# Design review of a minibinder against a Baekduia STAS domain

The binder covers an edge of the β-sheet in a STAS domain-containing protein from Baekduia, along with a neighbouring loop and part of a helix. This surface offers backbone hydrogen-bonding groups among a mix of nonpolar and charged side chains.

Target sequence: MSVTSRVEHVALSGELDPVGSPGVLRAVRRAIRGGADAVVLHLEAVTFIDSSGLRALLGATDAADAAGVQLLILPGTQRVMDVVEAARLTGRLPFVGLP

Starting binder, 65 residues: MYVFSETVEVNNKDVSKVEVFPEPISDDRIKFIIYLYDKDGNLLEVITKEVEGDGESTVTIKLKN

Structure prediction before any mutation:
């Protein structure tokens, strides 16, 4: 038997601020080391994001790209997505399912 | 901030699409709800897994034949 796909789902809960944001990159790197074909990052439980959080999402995207692993990001709450759009990053991050 | 991880491994050729919905239970626990569909969009199975914060879980969907 062989595995036809291996996708790592990473759900984040709480604040993507200077304290919480390093956990994003750690989780994505762990998924890459574990041999994931793709990583899906879930933001719906994120309650706050600032520039540290935005940089962490960009860093995770860069790390996945460098490793040849597909990263997809499912959008968060309106509050979170407003911050992403205000920073003009909506088109620079691999969001899927945007209206 | 808590991070929750669920690895979904599929080695069942009838499965064409997987949807995963995390549902927070508490600050440090989440439930992953996993929907499996065939190529025609028919729902094959629903799987749920609870995961503690900064923990990992794996769901392997194996060939039935």
């Amino acid at each position: 038997m062989s595995v036809t796909s291996r996708v790592e789902h990473v759900a984040l809960s709480g604040e993507l601020d200077p304290v919480g944001s390093p956990g994003v990159l750690r989780a994505v790197r762990r998924a890459i080391r574990g041999g994931a074909d793709a990583v899906v990052l879930h933001l719906e439980a994120v309650t706050f994001i600032d520039s540290s959080g935005l940089r962490a999402l960009l860093g995770a995207t860069d790390a996945a790209d460098a490793a040849g692993v597909q990263l997809l990001i499912l959008p968060g709450t309106q509050r979170v997505m407003d911050v992403v759009e205000a920073a003009r990053l909506t088109g620079r991050l691999p969001f899927v399912g945007l209206p | 901030m808590y991070v929750f991880s669920e690895t979904v491994e599929v080695n069942n050729k009838d499965v064409s699409k997987v949807e995963v919905f995390p549902e927070p239970i508490s600050d440090d626990r989440i439930k992953f709800i996993i929907y499996l569909y065939d190529k025609d969009g028919n729902l094959l199975e629903v799987i749920t897994k609870e995961v503690e914060g900064d923990g990992e879980s794996t769901v392997t969907i194996k060939l039935k034949n």

In the starting model, the binder's first strand pairs with the target from Thr4 to Ser13, and its second and third strands reach target His9, Ala11, His42 and Glu44. Each step mutates the baseline, the best design so far, and is compared with it. Structures and outcomes alike come from a prediction model's assessment of the interface, with nothing measured in an assay. Residues belong to the binder unless marked as the target's.

1. With Glu6→Leu and Val8→Ile, the design is predicted to bind better. Both positions lie in the first strand and keep their backbone hydrogen bonds, to target His9 and Val7 respectively. More nonpolar side chains may suit this stretch, but the unchanged contacts do not explain the gain or assign it to either mutation. Both enter the baseline.

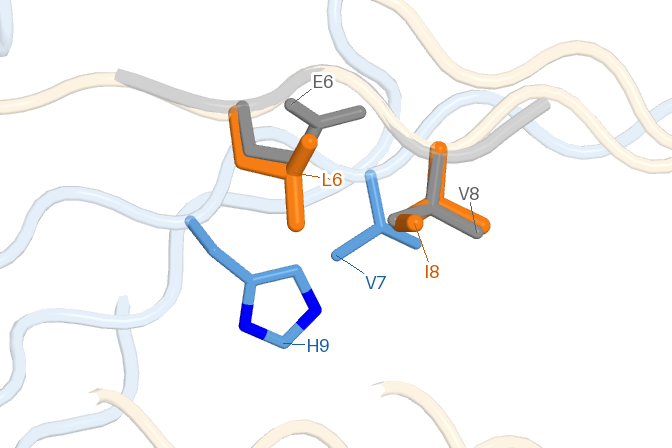
Glu6→Leu and Val8→Ile beside target Val7 and His9, with old side chains in gray, new ones in orange and target residues in blue. Only one of the repeated predictions is pictured each time, with dashes for its possible hydrogen bonds; a bond that most other predictions lack is treated as absent in the text.

2. Leu6→Tyr and Pro22→Val make predicted binding far weaker. In the baseline, Leu6 pairs with target His9, while Pro22 in the second strand rests against target Ala11, His42 and Glu44. The variant cannot be placed reliably on the target, so its contacts are unknown. The baseline stays.

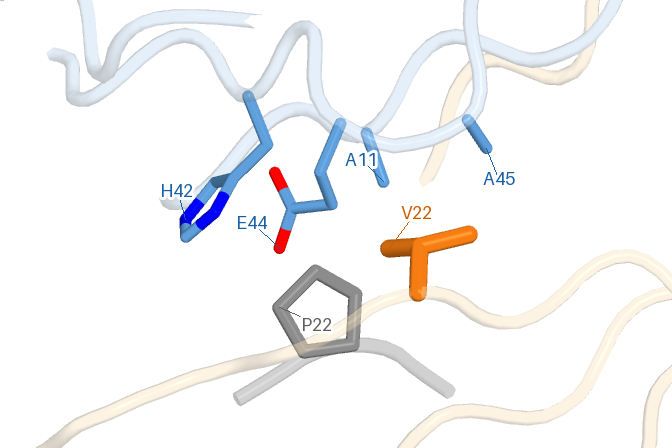
Pro22→Val with target Ala11, His42, Glu44 and Ala45.

3. The variant with Leu6→Phe and Asp27→Thr is predicted to bind much worse. Again no dependable arrangement emerges. Loop residue Asp27 only grazes target Ser13 in the baseline, which casts suspicion on the aromatic ring at position 6, a feature shared with step 2, though neither step isolates it.

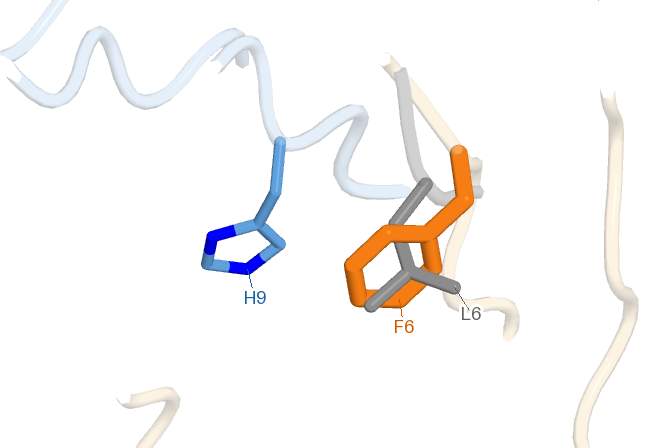
Leu6→Phe next to target His9.

4. Pro22→Glu with Glu23→Asp weakens predicted binding. Position 22 loses its contacts with target Ala11 and His42 and sets a carboxylate beside target Glu44, where the like charges probably repel. The shorter Asp23 gives up a faint contact with that same glutamate. Ile8 newly meets target His9, but the variant is dropped.

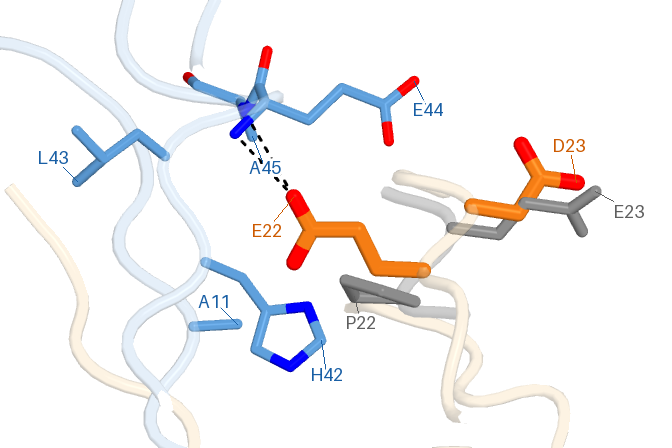
Pro22→Glu and Glu23→Asp near target Ala11, His42 and Glu44.

5. After Met1→Leu and Glu9→Pro, predicted binding is far weaker. The N-terminal Met1 lies across target Gly14, Glu15, Leu16, Gly20 and Gly23; leucine keeps only Leu16 and Gly20 of these and adds target Leu12. Pro9 loses the salt bridge to target Arg6 and, lacking an amide hydrogen, may disturb the first strand. A new contact between Ile8 and target His9 does not compensate.

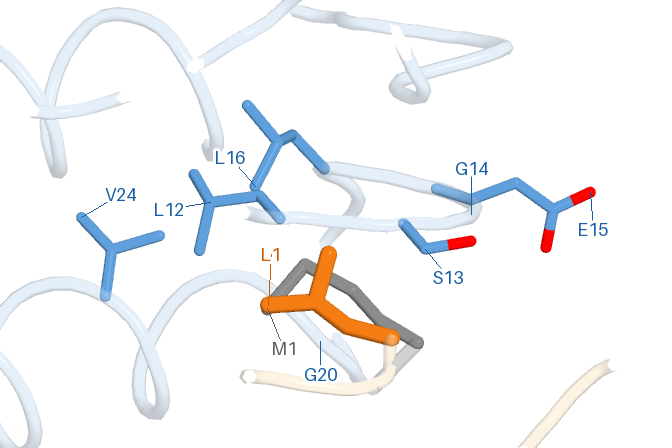
Met1→Leu among target Leu12, Glu15, Leu16 and Gly20.

6. Combining Glu9→His and Pro22→Glu gives a design predicted to bind worse. The new histidine only brushes target Arg6, with no salt bridge, and Glu22 again sits close to target Glu44. Both changes look electrostatically unfavorable, and the new contacts of Asn11 with target Ser2 and Thr4 do not offset the loss.

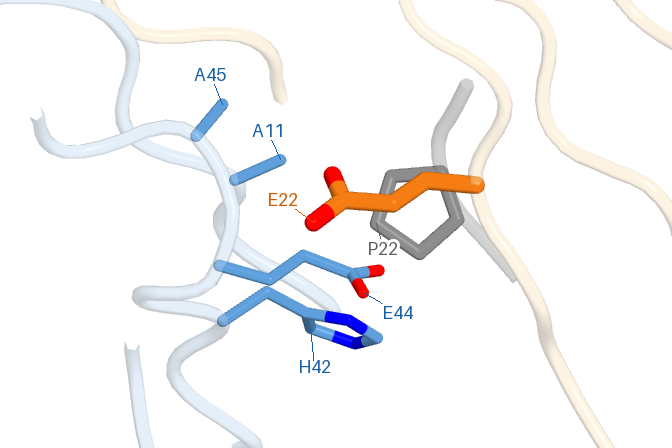
Pro22→Glu shown with target Ala11, His42, Glu44 and Ala45.

7. Ser5→Ile and Ile8→Val make predicted binding stronger. Position 8 returns to its starting residue and keeps its backbone bond to target Val7. Like the serine before it, Ile5 only skims target Glu8, His9 and Val10, and it now also grazes target Arg30. Its β-branched side chain may favor the strand conformation, but the contacts explain little and the two effects are not separated. Both mutations join Leu6 in the baseline.

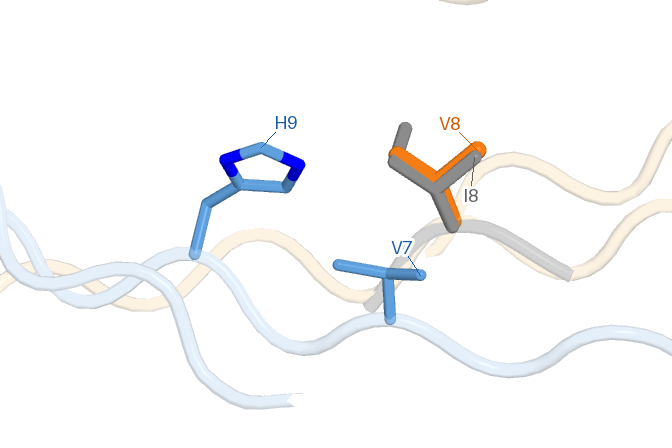
Ile8→Val alongside target Val7 and His9.

8. With Tyr2→His and Val3→Ile, the binder is predicted to bind worse. His2 preserves the backbone bond to target Ser13, and Ile3 stays against target Leu12 while reaching target Gly23 in the helix. Neither position loses a contact, so the cause is unclear. The step 7 baseline stands.

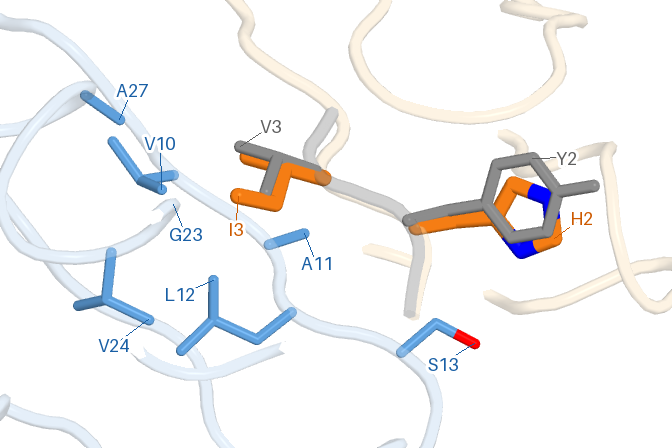
Tyr2→His and Val3→Ile near target Leu12, Ser13 and Gly23.

9. Leu6→Val together with Glu9→Phe leaves predicted binding much weaker. Val6 keeps the backbone bond to target His9 and also leans on that residue. Phe9 lies against target Thr4 and Arg6 but has no charge to pair with the arginine. The missing salt bridge is a plausible cost, although valine may contribute.

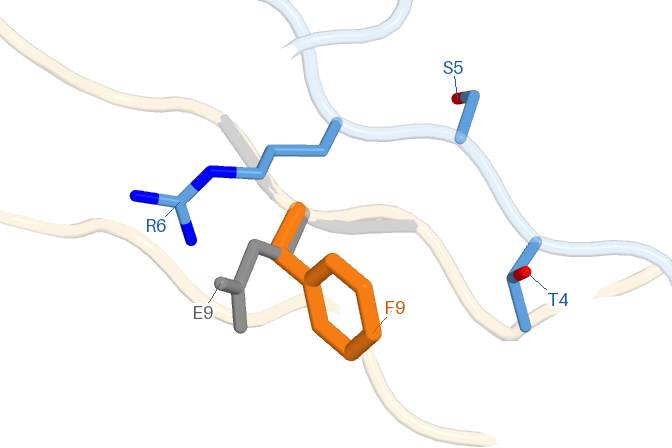
Glu9→Phe beside target Thr4, Ser5 and Arg6.

10. The pair Val20→Ser and Phe32→Tyr yields a variant predicted to bind far worse. Ser20, in the second strand, still touches target His9. Tyr32, in the third, stays on target Ala11 and adds hydrogen bonds to the backbone of target His9 and Ala11. Both mutations put hydroxyls where nonpolar groups were, and shedding their water may cost more than the new bonds return.

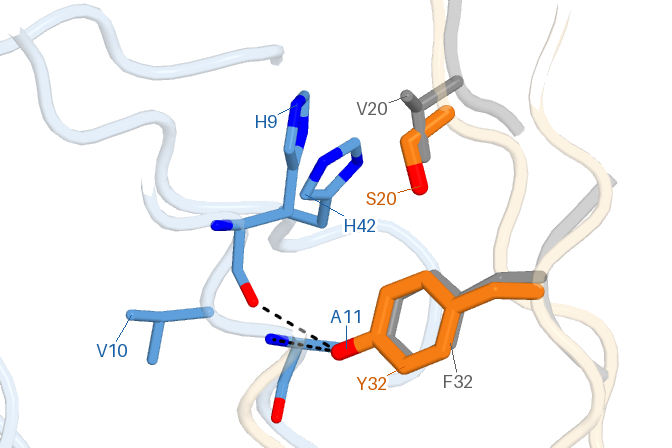
Val20→Ser and Phe32→Tyr with target His9, Val10, Ala11 and His42.

11. Met1→Tyr and Val3→Asn sharply weaken predicted binding. In the baseline, Met1 covers target Glu15, Leu16 and Gly20, and Val3 meets target Leu12. The variant has no trustworthy placement to compare. A rigid ring and a polar amide may fit this patch poorly, but either could be responsible.

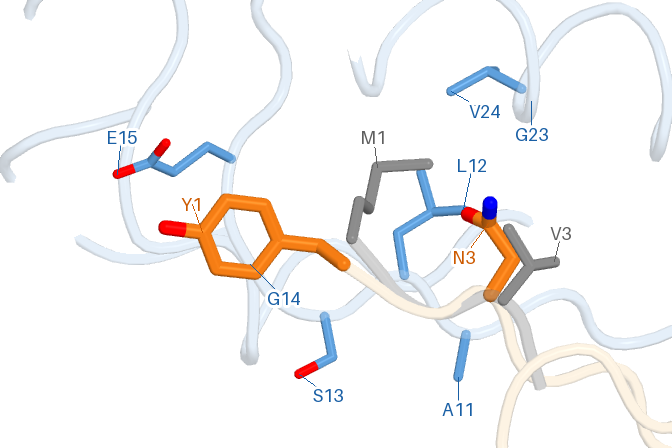
Met1→Tyr and Val3→Asn, overlaid on the baseline's pose, near target Leu12, Glu15 and Gly23.

12. With Met1→Lys and Val8→Phe, predicted binding is far weaker. The binder sits differently on the target: Lys1 finds no consistent partner, and the backbone of position 8 bonds to target His9 instead of Val7, with the new ring against that histidine. This suggests a slip in strand register, which cannot be traced to one mutation.

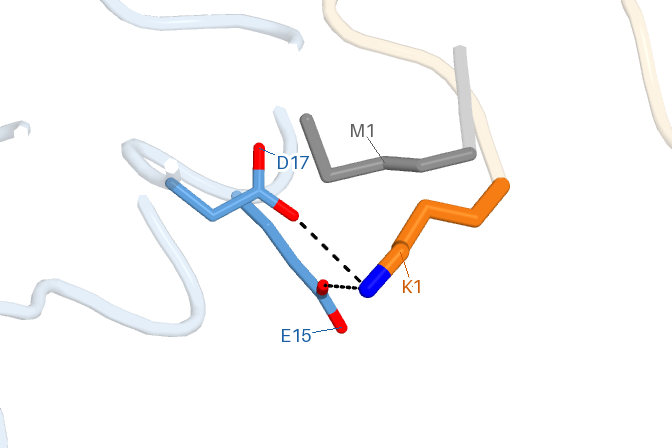
Met1→Lys near target Glu15 and Asp17, with the baseline binder overlaid on the variant's pose.

13. The design carrying Val10→Leu and Pro24→Val is predicted to bind worse. Leu10 retains the backbone bond to target Ser5. Position 24, in the second strand, loses a marginal contact with target Glu44 but keeps one with target Ala45, and Phe4 settles against target Ala11. These small shifts do not account for the result.

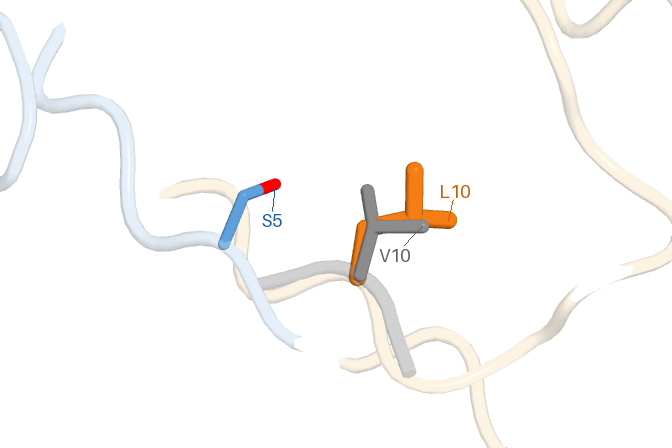
Val10→Leu next to target Ser5.

14. Pro24→Ser and Glu56→Leu give weaker predicted binding. Glu56, in the fifth strand, forms a salt bridge with Arg30 on the target's helix, whereas the uncharged leucine hardly reaches it. That loss is a reasonable explanation, though Ser24 also slips away from target Glu44, and both steps that replace Pro24 fare worse.

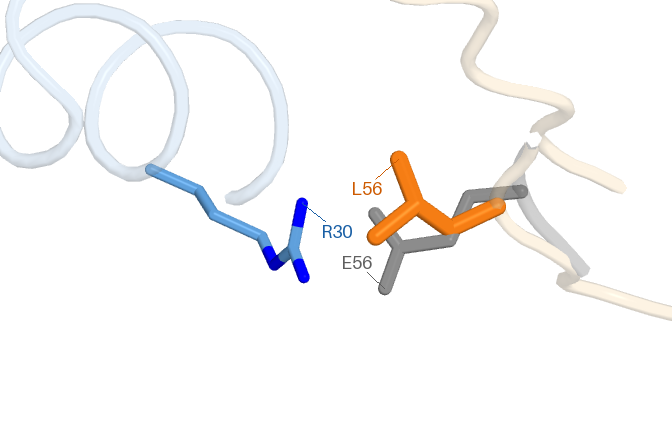
Glu56→Leu beside target Arg30.

15. After Phe4→Met and Glu9→Lys, the design is predicted to bind worse. Met4 keeps the backbone bond to target Ala11. Lys9 touches target Val3 and Arg6, replacing the salt bridge with neighbouring positive charges that probably repel. Elsewhere, Pro22 loses target Ala11 and Asp27 gains a backbone hydrogen bond with target Ser13.

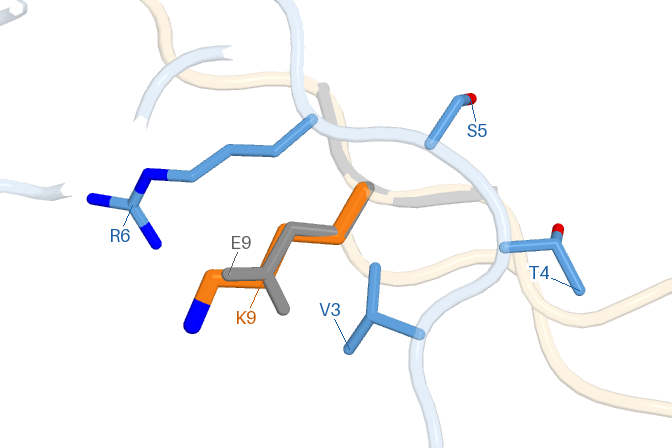
Glu9→Lys with target Val3, Thr4, Ser5 and Arg6.

16. Met1→Tyr with Val10→Arg makes predicted binding much weaker. Tyr1 leaves target Glu15 and Leu16 and lies against target Val19, Gly20 and Gly23, while Arg10 keeps the backbone bond to target Ser5. Lost coverage of the target loop would fit the other Met1 replacements, but the arginine's effect is not isolated.

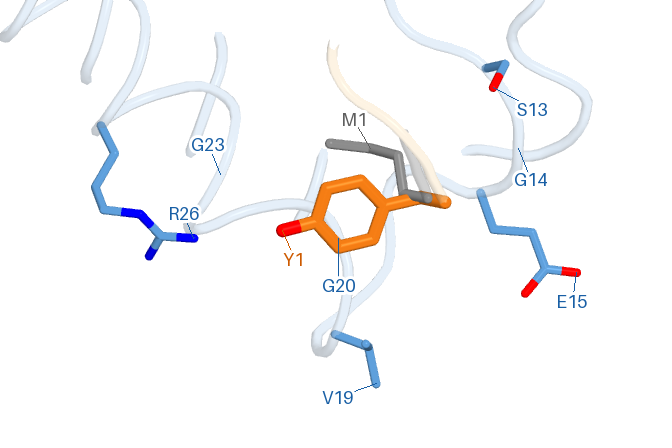
Met1→Tyr among target Glu15, Val19, Gly20 and Gly23.

17. With Thr7→Gln and Pro22→Thr, predicted binding is weaker. Position 7 trades its contact with target Arg6 for a hydrogen bond to target Glu8, and the Glu9 salt bridge disappears. Thr22 touches target His42 and hydrogen-bonds to target Glu44 but loses target Ala11. The losses appear to outweigh these bonds and the contacts gained by Met1, Leu6 and Asp27. Neither mutation is kept.

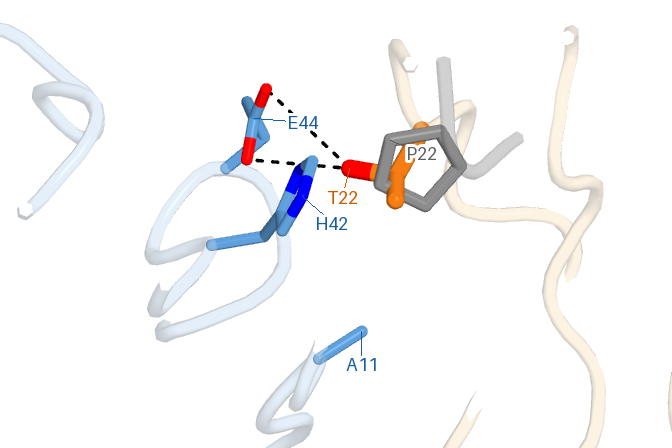
Pro22→Thr near target Ala11, His42 and Glu44.

The best design is the baseline from step 7. It differs from the start only by Ser5→Ile and Glu6→Leu, yet is predicted to bind far better, with a confidently modelled interface.

Final binder: MYVFILTVEVNNKDVSKVEVFPEPISDDRIKFIIYLYDKDGNLLEVITKEVEGDGESTVTIKLKN

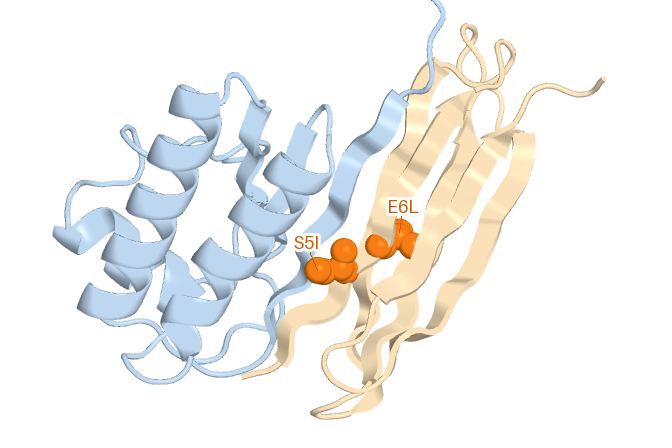
The final complex, with the target in pale blue, the binder in pale orange and the side chains from Ser5→Ile and Glu6→Leu as orange spheres.

The predictions favor a binder that extends the target's sheet, with the backbones of Tyr2, Phe4, Leu6, Val8 and Val10 bonded to target Ser13, Ala11, His9, Val7 and Ser5 respectively. Along that strand they favor aliphatic Ile5 and Leu6, although neither makes close side-chain contact in the final model. Because every step changes two residues, each preference at a single position is an inference.

Around the strand, the favored side chains are a flexible, nonpolar Met1 against the target's loop and helix, Val3 on target Leu12, and nonpolar Val20, Pro22 and Phe32 over target His9, Ala11 and His42. Acidic Glu9 and Glu56 complement target Arg6 and Arg30, with Thr7 also resting against target Arg6.

The predictions argue against replacing Met1 or Pro22, placing aromatic rings at positions 6 or 8, removing either salt bridge, or setting like charges beside target Arg6 or Glu44. They also disfavor polar replacements in the nonpolar patch over the target's sheet, even when these add hydrogen bonds.